# Reviewing a minibinder against a bacterial ACT domain-containing protein

The starting design is a 78-residue minibinder that lays two helices against its target, a bacterial ACT domain-containing protein.

Target sequence: MTQFLLSFDTDYRASVLELLRATKGVRLVSAPAADGTVRIEIKAPNLDDETTLLRSVEEIPGVLDVRVQRH

Starting design: MEVEGMTEEELRREEEELRRELRLAKRAYDAFRRLKREEGSIDPEVERAFKEGLRSFISERARRLREVERAREALEAQ

The binder's first helix sets Lys26 and Tyr29 against the target's loops around Pro61 and Asp9. Its second runs from the target's Asp11 and Tyr12 to the helix bearing Glu18, Leu19, Arg21 and Ala22. All structures and binding changes here are computed predictions, not observations. Every mutation is in the binder, and each mutant is built on and compared with the working design, the best so far.

## Ser41 to Gly and Arg66 to Val

Ser41 lies in a loop with no steady target contact. Arg66, on the second helix, packs against the target's Arg21, bringing like charges together. The mutant scores above the starting design and becomes the working design.

Val66 packs on the target's Glu18, while the binder's Lys51 gains a salt bridge to the target's Asp9 and contacts with Tyr12. Relief of charge repulsion is a plausible cause, though Gly41, still out of contact, may contribute.

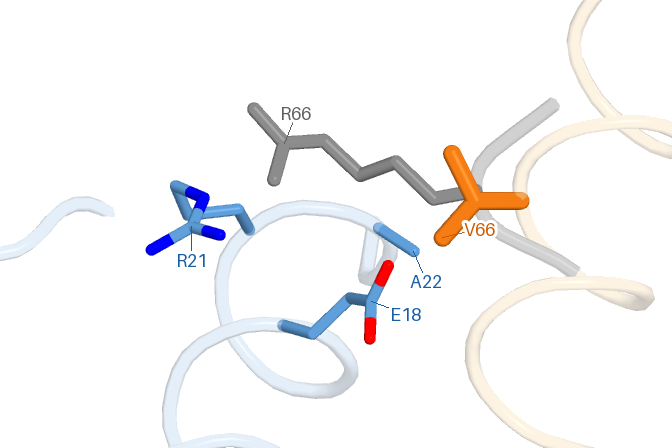
Arg66 to Val, with the old side chain gray, the new one orange, and the target's Glu18, Arg21 and Ala22 blue. In every panel, a dashed line is a polar contact in that particular model; some don't hold up in repeat predictions, and the text doesn't count them.

## Leu54 to Val

Leu54, on the second helix, only grazes the target's Tyr12. This mutant scores far below the working design.

Val54 packs on Tyr12, so the contacts do not explain the drop. Valine's branching near the backbone may suit the helix less well.

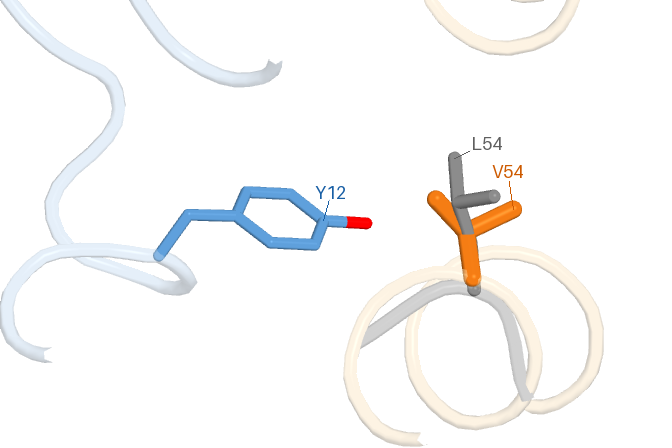
Leu54 to Val, with the target's Tyr12.

## Tyr29 to Phe

Tyr29 hydrogen-bonds to the target's Asp9 and packs against Asp9, Tyr12, Gly62 and Leu64. Removing its hydroxyl yields a score above the working design, and Phe29 is carried forward.

The ring keeps those packing partners without the hydrogen bond. The binder's Leu22 moves from the target's Leu19 to Pro61, Leu54 settles against Tyr12, and Lys51 loses its backbone hydrogen bond there. The hydroxyl may have cost more to strip of water than its bond repaid.

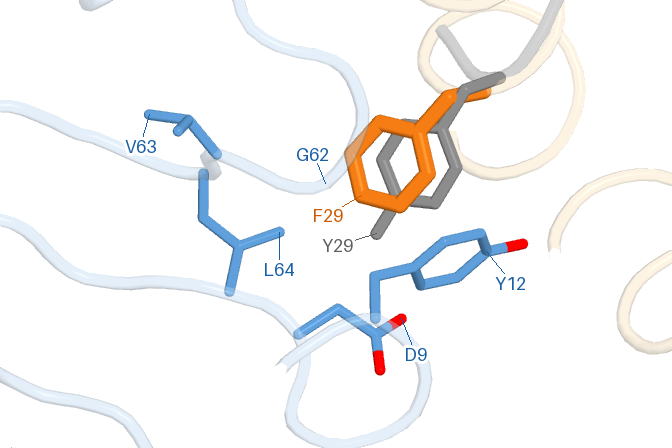
Tyr29 to Phe, with the target's Asp9, Tyr12, Gly62, Val63 and Leu64.

## Leu65 to Tyr

Leu65, on the second helix, brushes the target's Leu19. The mutant scores about level with the working design, which stands.

Tyr65 packs on Leu19, as does the binder's Leu22. There seems to be room for a ring, but little reward.

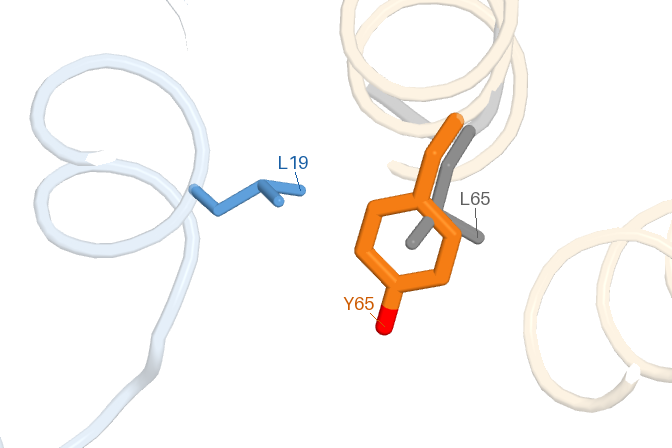
Leu65 to Tyr, with the target's Leu19.

## Lys26 to Pro and Val66 to Gln

Lys26 hydrogen-bonds to the backbone of the target's Glu58 and Val63 and packs on Glu59 and Pro61. Val66 rests on the target's Glu18. Together the mutations score far below the working design.

The binder shifts, and Pro26 retains only the Glu59 contact. Gln66 packs on the target's Arg21 and Ala22 and bonds to Arg21's backbone. Proline cannot replace lysine's hydrogen bonds and tends to distort helices, making it the likelier culprit, though its effect is not isolated.

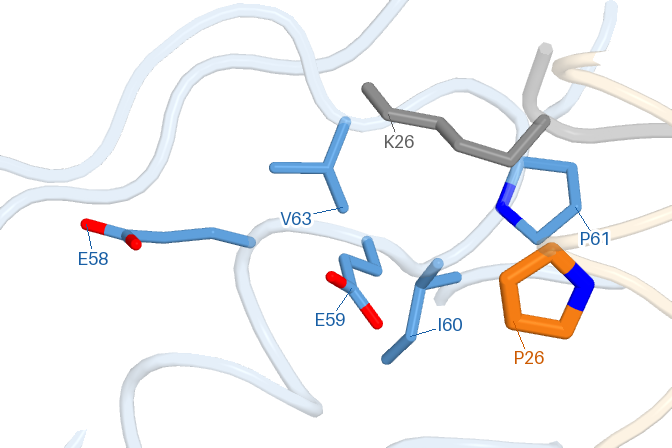
Lys26 to Pro, with the target's Glu58, Glu59, Ile60, Pro61 and Val63.

## Arg63 to Ser

Arg63, on the second helix, makes only glancing contact with the target's Glu18. The score is essentially unchanged, and arginine stays.

Ser63 hydrogen-bonds to Glu18, but such a bond probably competes with water and adds little.

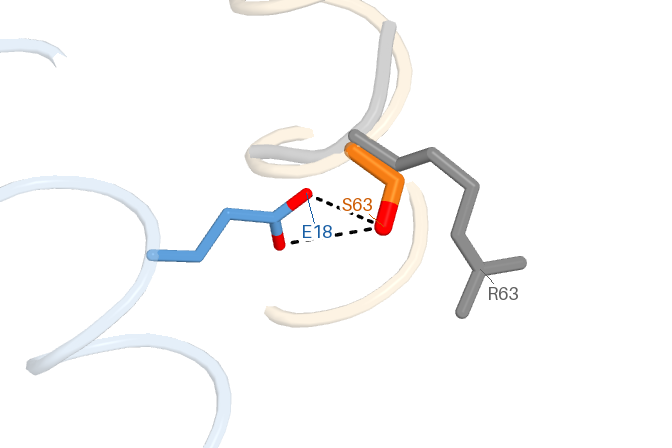
Arg63 to Ser, with the target's Glu18.

## Glu17 to Arg

Glu17, on the first helix, has no lasting contact with the target. Reversing its charge leaves the score about where it was, so the mutation is dropped.

Arg17 is also out of contact, which likely explains the indifference.

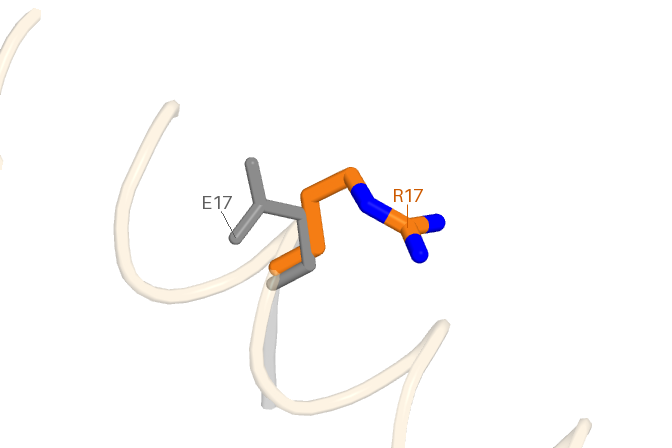
Glu17 to Arg, with no target residue near enough to draw.

## Lys51 to Phe and Ile58 to Met

On the second helix, Lys51 forms salt bridges with the target's Asp9 and Asp11, and Ile58 packs against Tyr12 and Pro61. The pair scores far below the working design.

The binder cannot be placed reliably, so new contacts are unknown. A greasy ring beside the aspartates or a longer, more flexible side chain at 58 could be responsible.

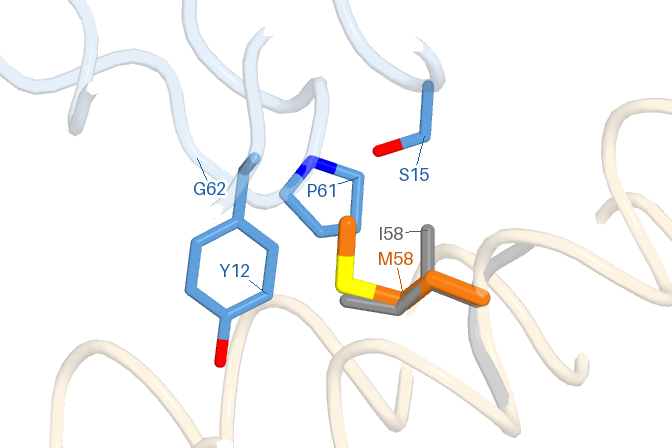
Ile58 to Met, with the target's Tyr12, Ser15, Pro61 and Gly62.

## Arg55 to Lys

Arg55, on the second helix, lies against the target's Tyr12. Lysine scores on a par with it and is not adopted.

Lys55 keeps the charge but only skims the target's Asp11 and Tyr12, suggesting that arginine's closer packing is dispensable.

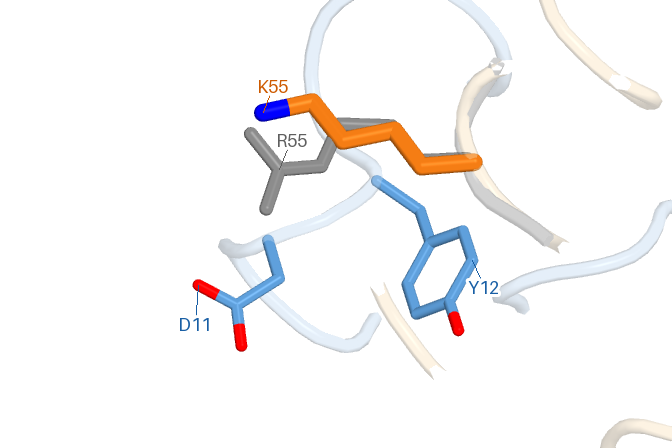
Arg55 to Lys, with the target's Asp11 and Tyr12.

## Ser59 to Thr

Ser59, on the second helix, just reaches the target's Ser15. The mutant ties roughly with the working design, which is retained.

Thr59 touches Ser15 just as lightly, so its extra methyl apparently finds nothing to fill.

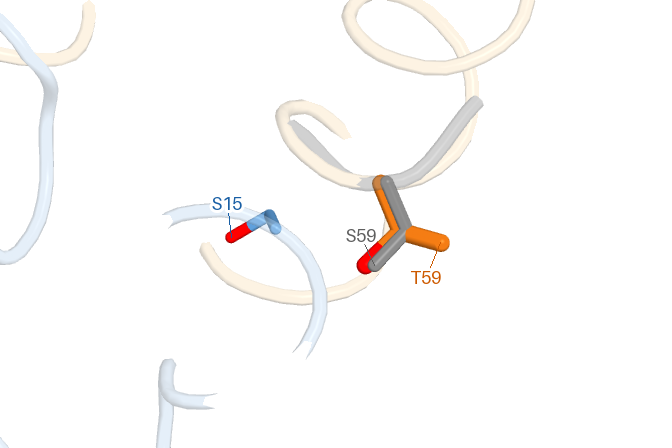
Ser59 to Thr, with the target's Ser15.

## Leu22 to Tyr and Phe29 to Leu

On the first helix, Leu22 packs on the target's Pro61, and Phe29 on Asp9, Tyr12, Gly62 and Leu64. The result is a score far below the working design.

Tyr22 reaches both Leu19 and Pro61 of the target, but Leu29 keeps only Tyr12. The binder's Ala25 and Leu54 lose their packing, and a new salt bridge from its Arg33 to the target's Asp9 does not compensate. Losing the ring at 29 probably hurts, though Tyr22 may too.

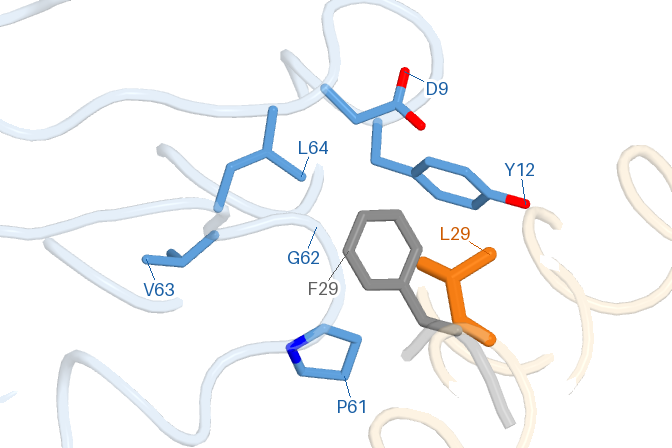
Phe29 to Leu, with the target's Asp9, Tyr12, Pro61, Gly62, Val63 and Leu64.

## Phe29 to Met and Arg55 to Glu

Phe29 spans the target's loops from Asp9 to Leu64, while Arg55 leans on Tyr12. This combination also scores far below the working design.

Met29 packs on the target's Tyr12, Pro61 and Gly62 but misses Asp9 and Leu64, and the binder's Lys26 loses its bond to the target's Glu58. Glu55 still touches Tyr12, but brings negative charge near the target's Asp11. Either mutation could account for the fall.

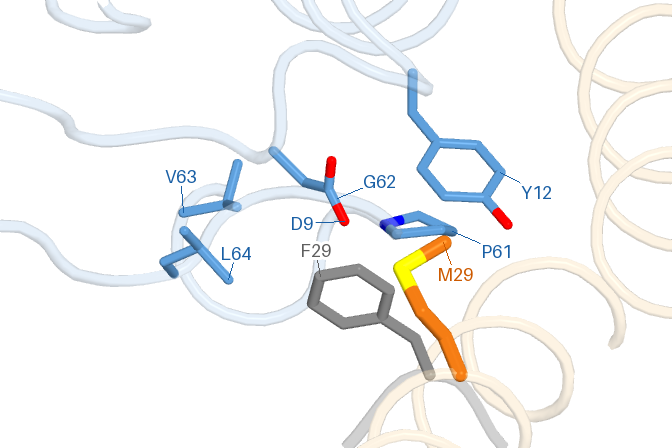
Phe29 to Met, with the target's Asp9, Tyr12, Pro61, Gly62, Val63 and Leu64.

## Lys51 to Ala

Lys51 pairs with the target's Asp9 and Asp11. With alanine, the score is much the same, and the working design keeps lysine.

Ala51 merely grazes the target's Tyr12, so the salt bridges appear to be worth little. Their loss alone is therefore unlikely to explain the earlier drop with Phe51 and Met58.

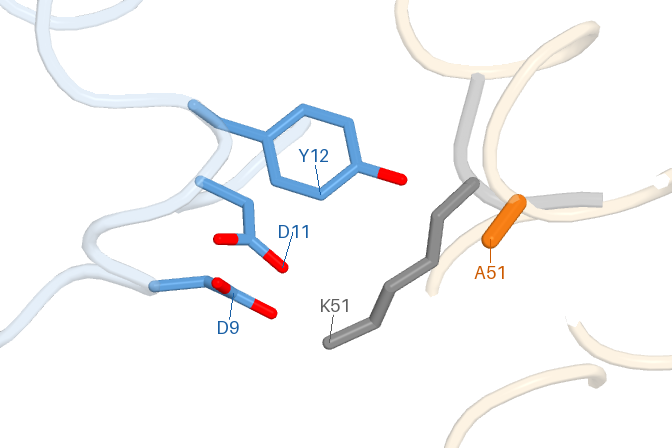
Lys51 to Ala, with the target's Asp9, Asp11 and Tyr12.

## Arg23 to Met and Glu69 to Tyr

Arg23, on the first helix, has no steady partner, and Glu69, on the second, brushes the target's Ala22. The mutant scores alongside the working design and is set aside.

Met23 remains out of contact. Tyr69 packs on Ala22, perhaps too small a patch to matter.

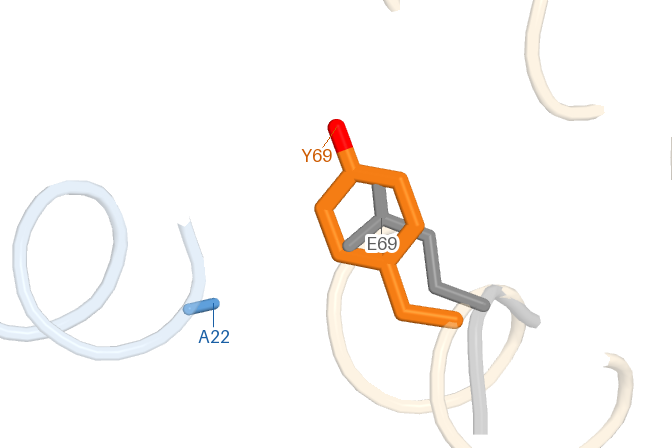
Glu69 to Tyr, with the target's Ala22.

## Ile58 to Val and Glu69 to Leu

Ile58 sits against the target's Tyr12 and Pro61, while Glu69 lightly meets Ala22. The score hardly moves, and neither mutation is kept.

Val58 holds the same partners, and Leu69 stays at the fringe. The binder's Arg55 and Ala62 gain packing as Leu54 loses it and Lys51 releases the target's Asp9. A smaller branched side chain seems adequate at 58.

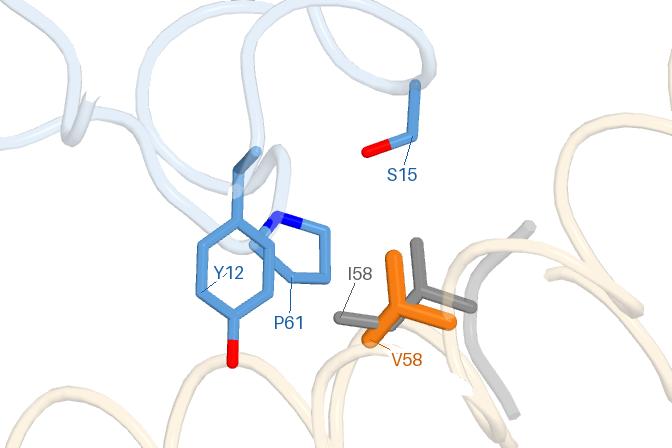
Ile58 to Val, with the target's Tyr12, Ser15 and Pro61.

## Phe29 to Leu and Val66 to Asn

Phe29 covers the target's Asp9, Tyr12, Gly62 and Leu64, and Val66 packs on Glu18. The mutant scores far below the working design.

The binder changes position, Leu29 again holds only Tyr12, and Asn66 hydrogen-bonds to the backbone of Glu18. The recurring loss of packing points toward Leu29, although Asn66 may share the blame.

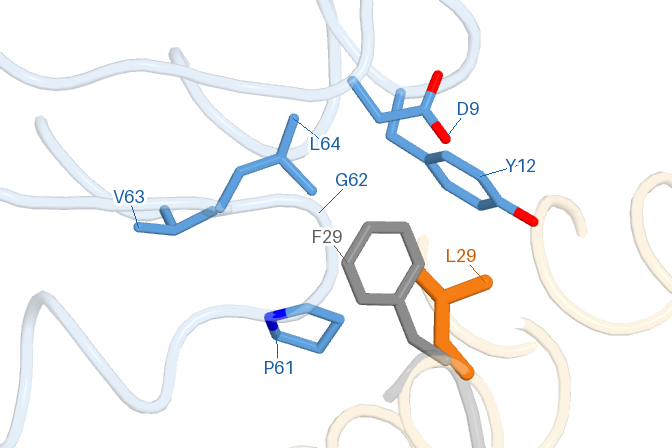
Phe29 to Leu, with the target's Asp9, Tyr12, Pro61, Gly62, Val63 and Leu64.

## Phe29 to Ile

Here Phe29, which bridges the target's Asp9, Tyr12, Gly62 and Leu64, changes alone. Isoleucine scores below the working design.

Ile29 touches only the target's Tyr12 and Pro61, and the binder's Leu54 comes off Tyr12. Hydrophobicity alone seems insufficient, since both aromatic residues span a surface that leucine, methionine and isoleucine cover only partly.

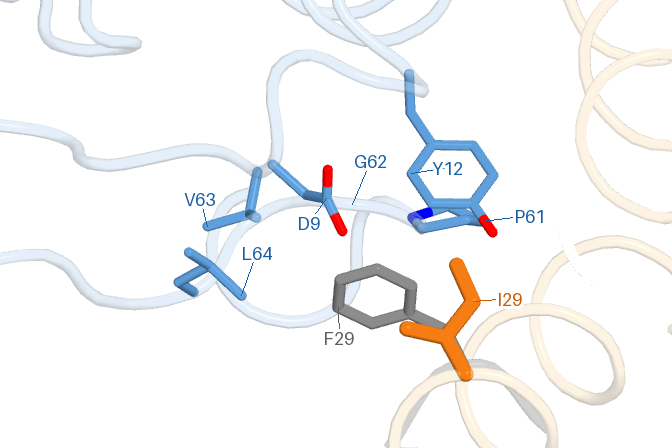
Phe29 to Ile, with the target's Asp9, Tyr12, Pro61, Gly62, Val63 and Leu64.

## Glu60 to Pro and Glu69 to Ile

Both sit on the second helix, Glu60 without steady target contact and Glu69 grazing the target's Ala22. The mutant scores above the working design and replaces it.

Neither new side chain adds a contact, but the binder's Leu22 and Leu65 now pack on the target's Leu19, and Lys51 regains its backbone bond to Tyr12. Proline might bend the helix into a closer fit, or shedding negative charge might suit this acidic face. Neither mutation is tested alone.

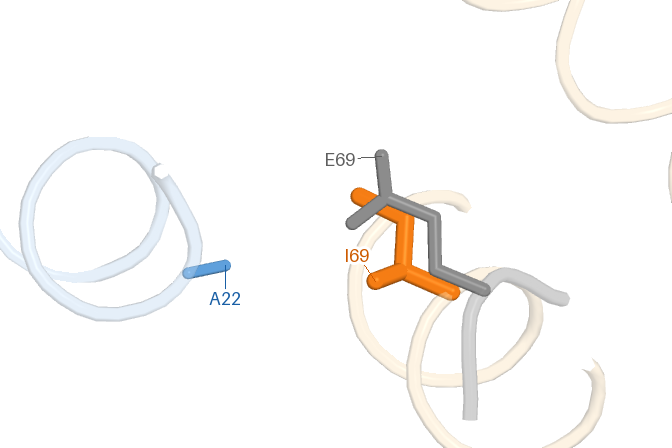
Glu69 to Ile, with the target's Ala22.

## The final design

The best design overall carries Phe29, Gly41, Pro60, Val66 and Ile69. It scores far above the start, with a confidently predicted interface.

Final sequence: MEVEGMTEEELRREEEELRRELRLAKRAFDAFRRLKREEGGIDPEVERAFKEGLRSFISPRARRLVEVIRAREALEAQ

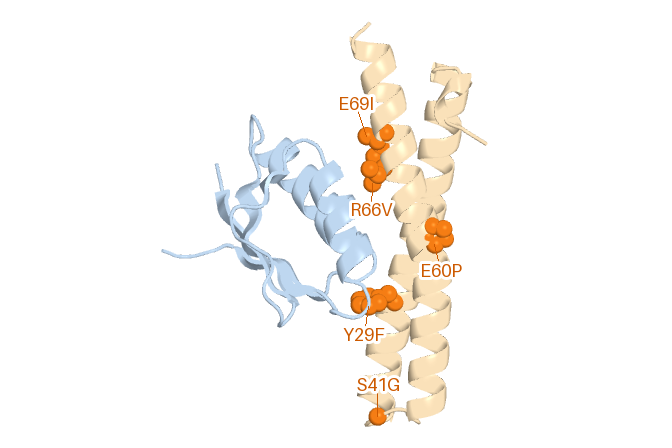
The final complex, with the target pale blue, the binder pale orange and the mutated side chains as orange spheres.

## What this target wants

The predictions favor an aromatic ring at binder position 29, preferably phenylalanine, across the target's Asp9, Tyr12, Gly62 and Leu64. Around it, they support leucine at 54 beside the target's Tyr12 and a branched hydrophobic residue at 58 against Tyr12 and Pro61. The binder's Leu22 and Leu65 cover the target's Leu19. On evidence from paired mutations, they also favor Lys26 for bonding to the target's backbone, and valine at 66 over an arginine facing the target's Arg21.

Binder positions 17, 55, 59, 63 and 65 tolerate the single mutations tried, and Lys51's salt bridges appear optional. The predictions argue against aliphatic residues at 29 and valine at 54, and less certainly against Pro26, Glu55, polar amides at 66, and Phe51 combined with Met58. An added hydrogen bond or peripheral contact is no guarantee of better predicted binding.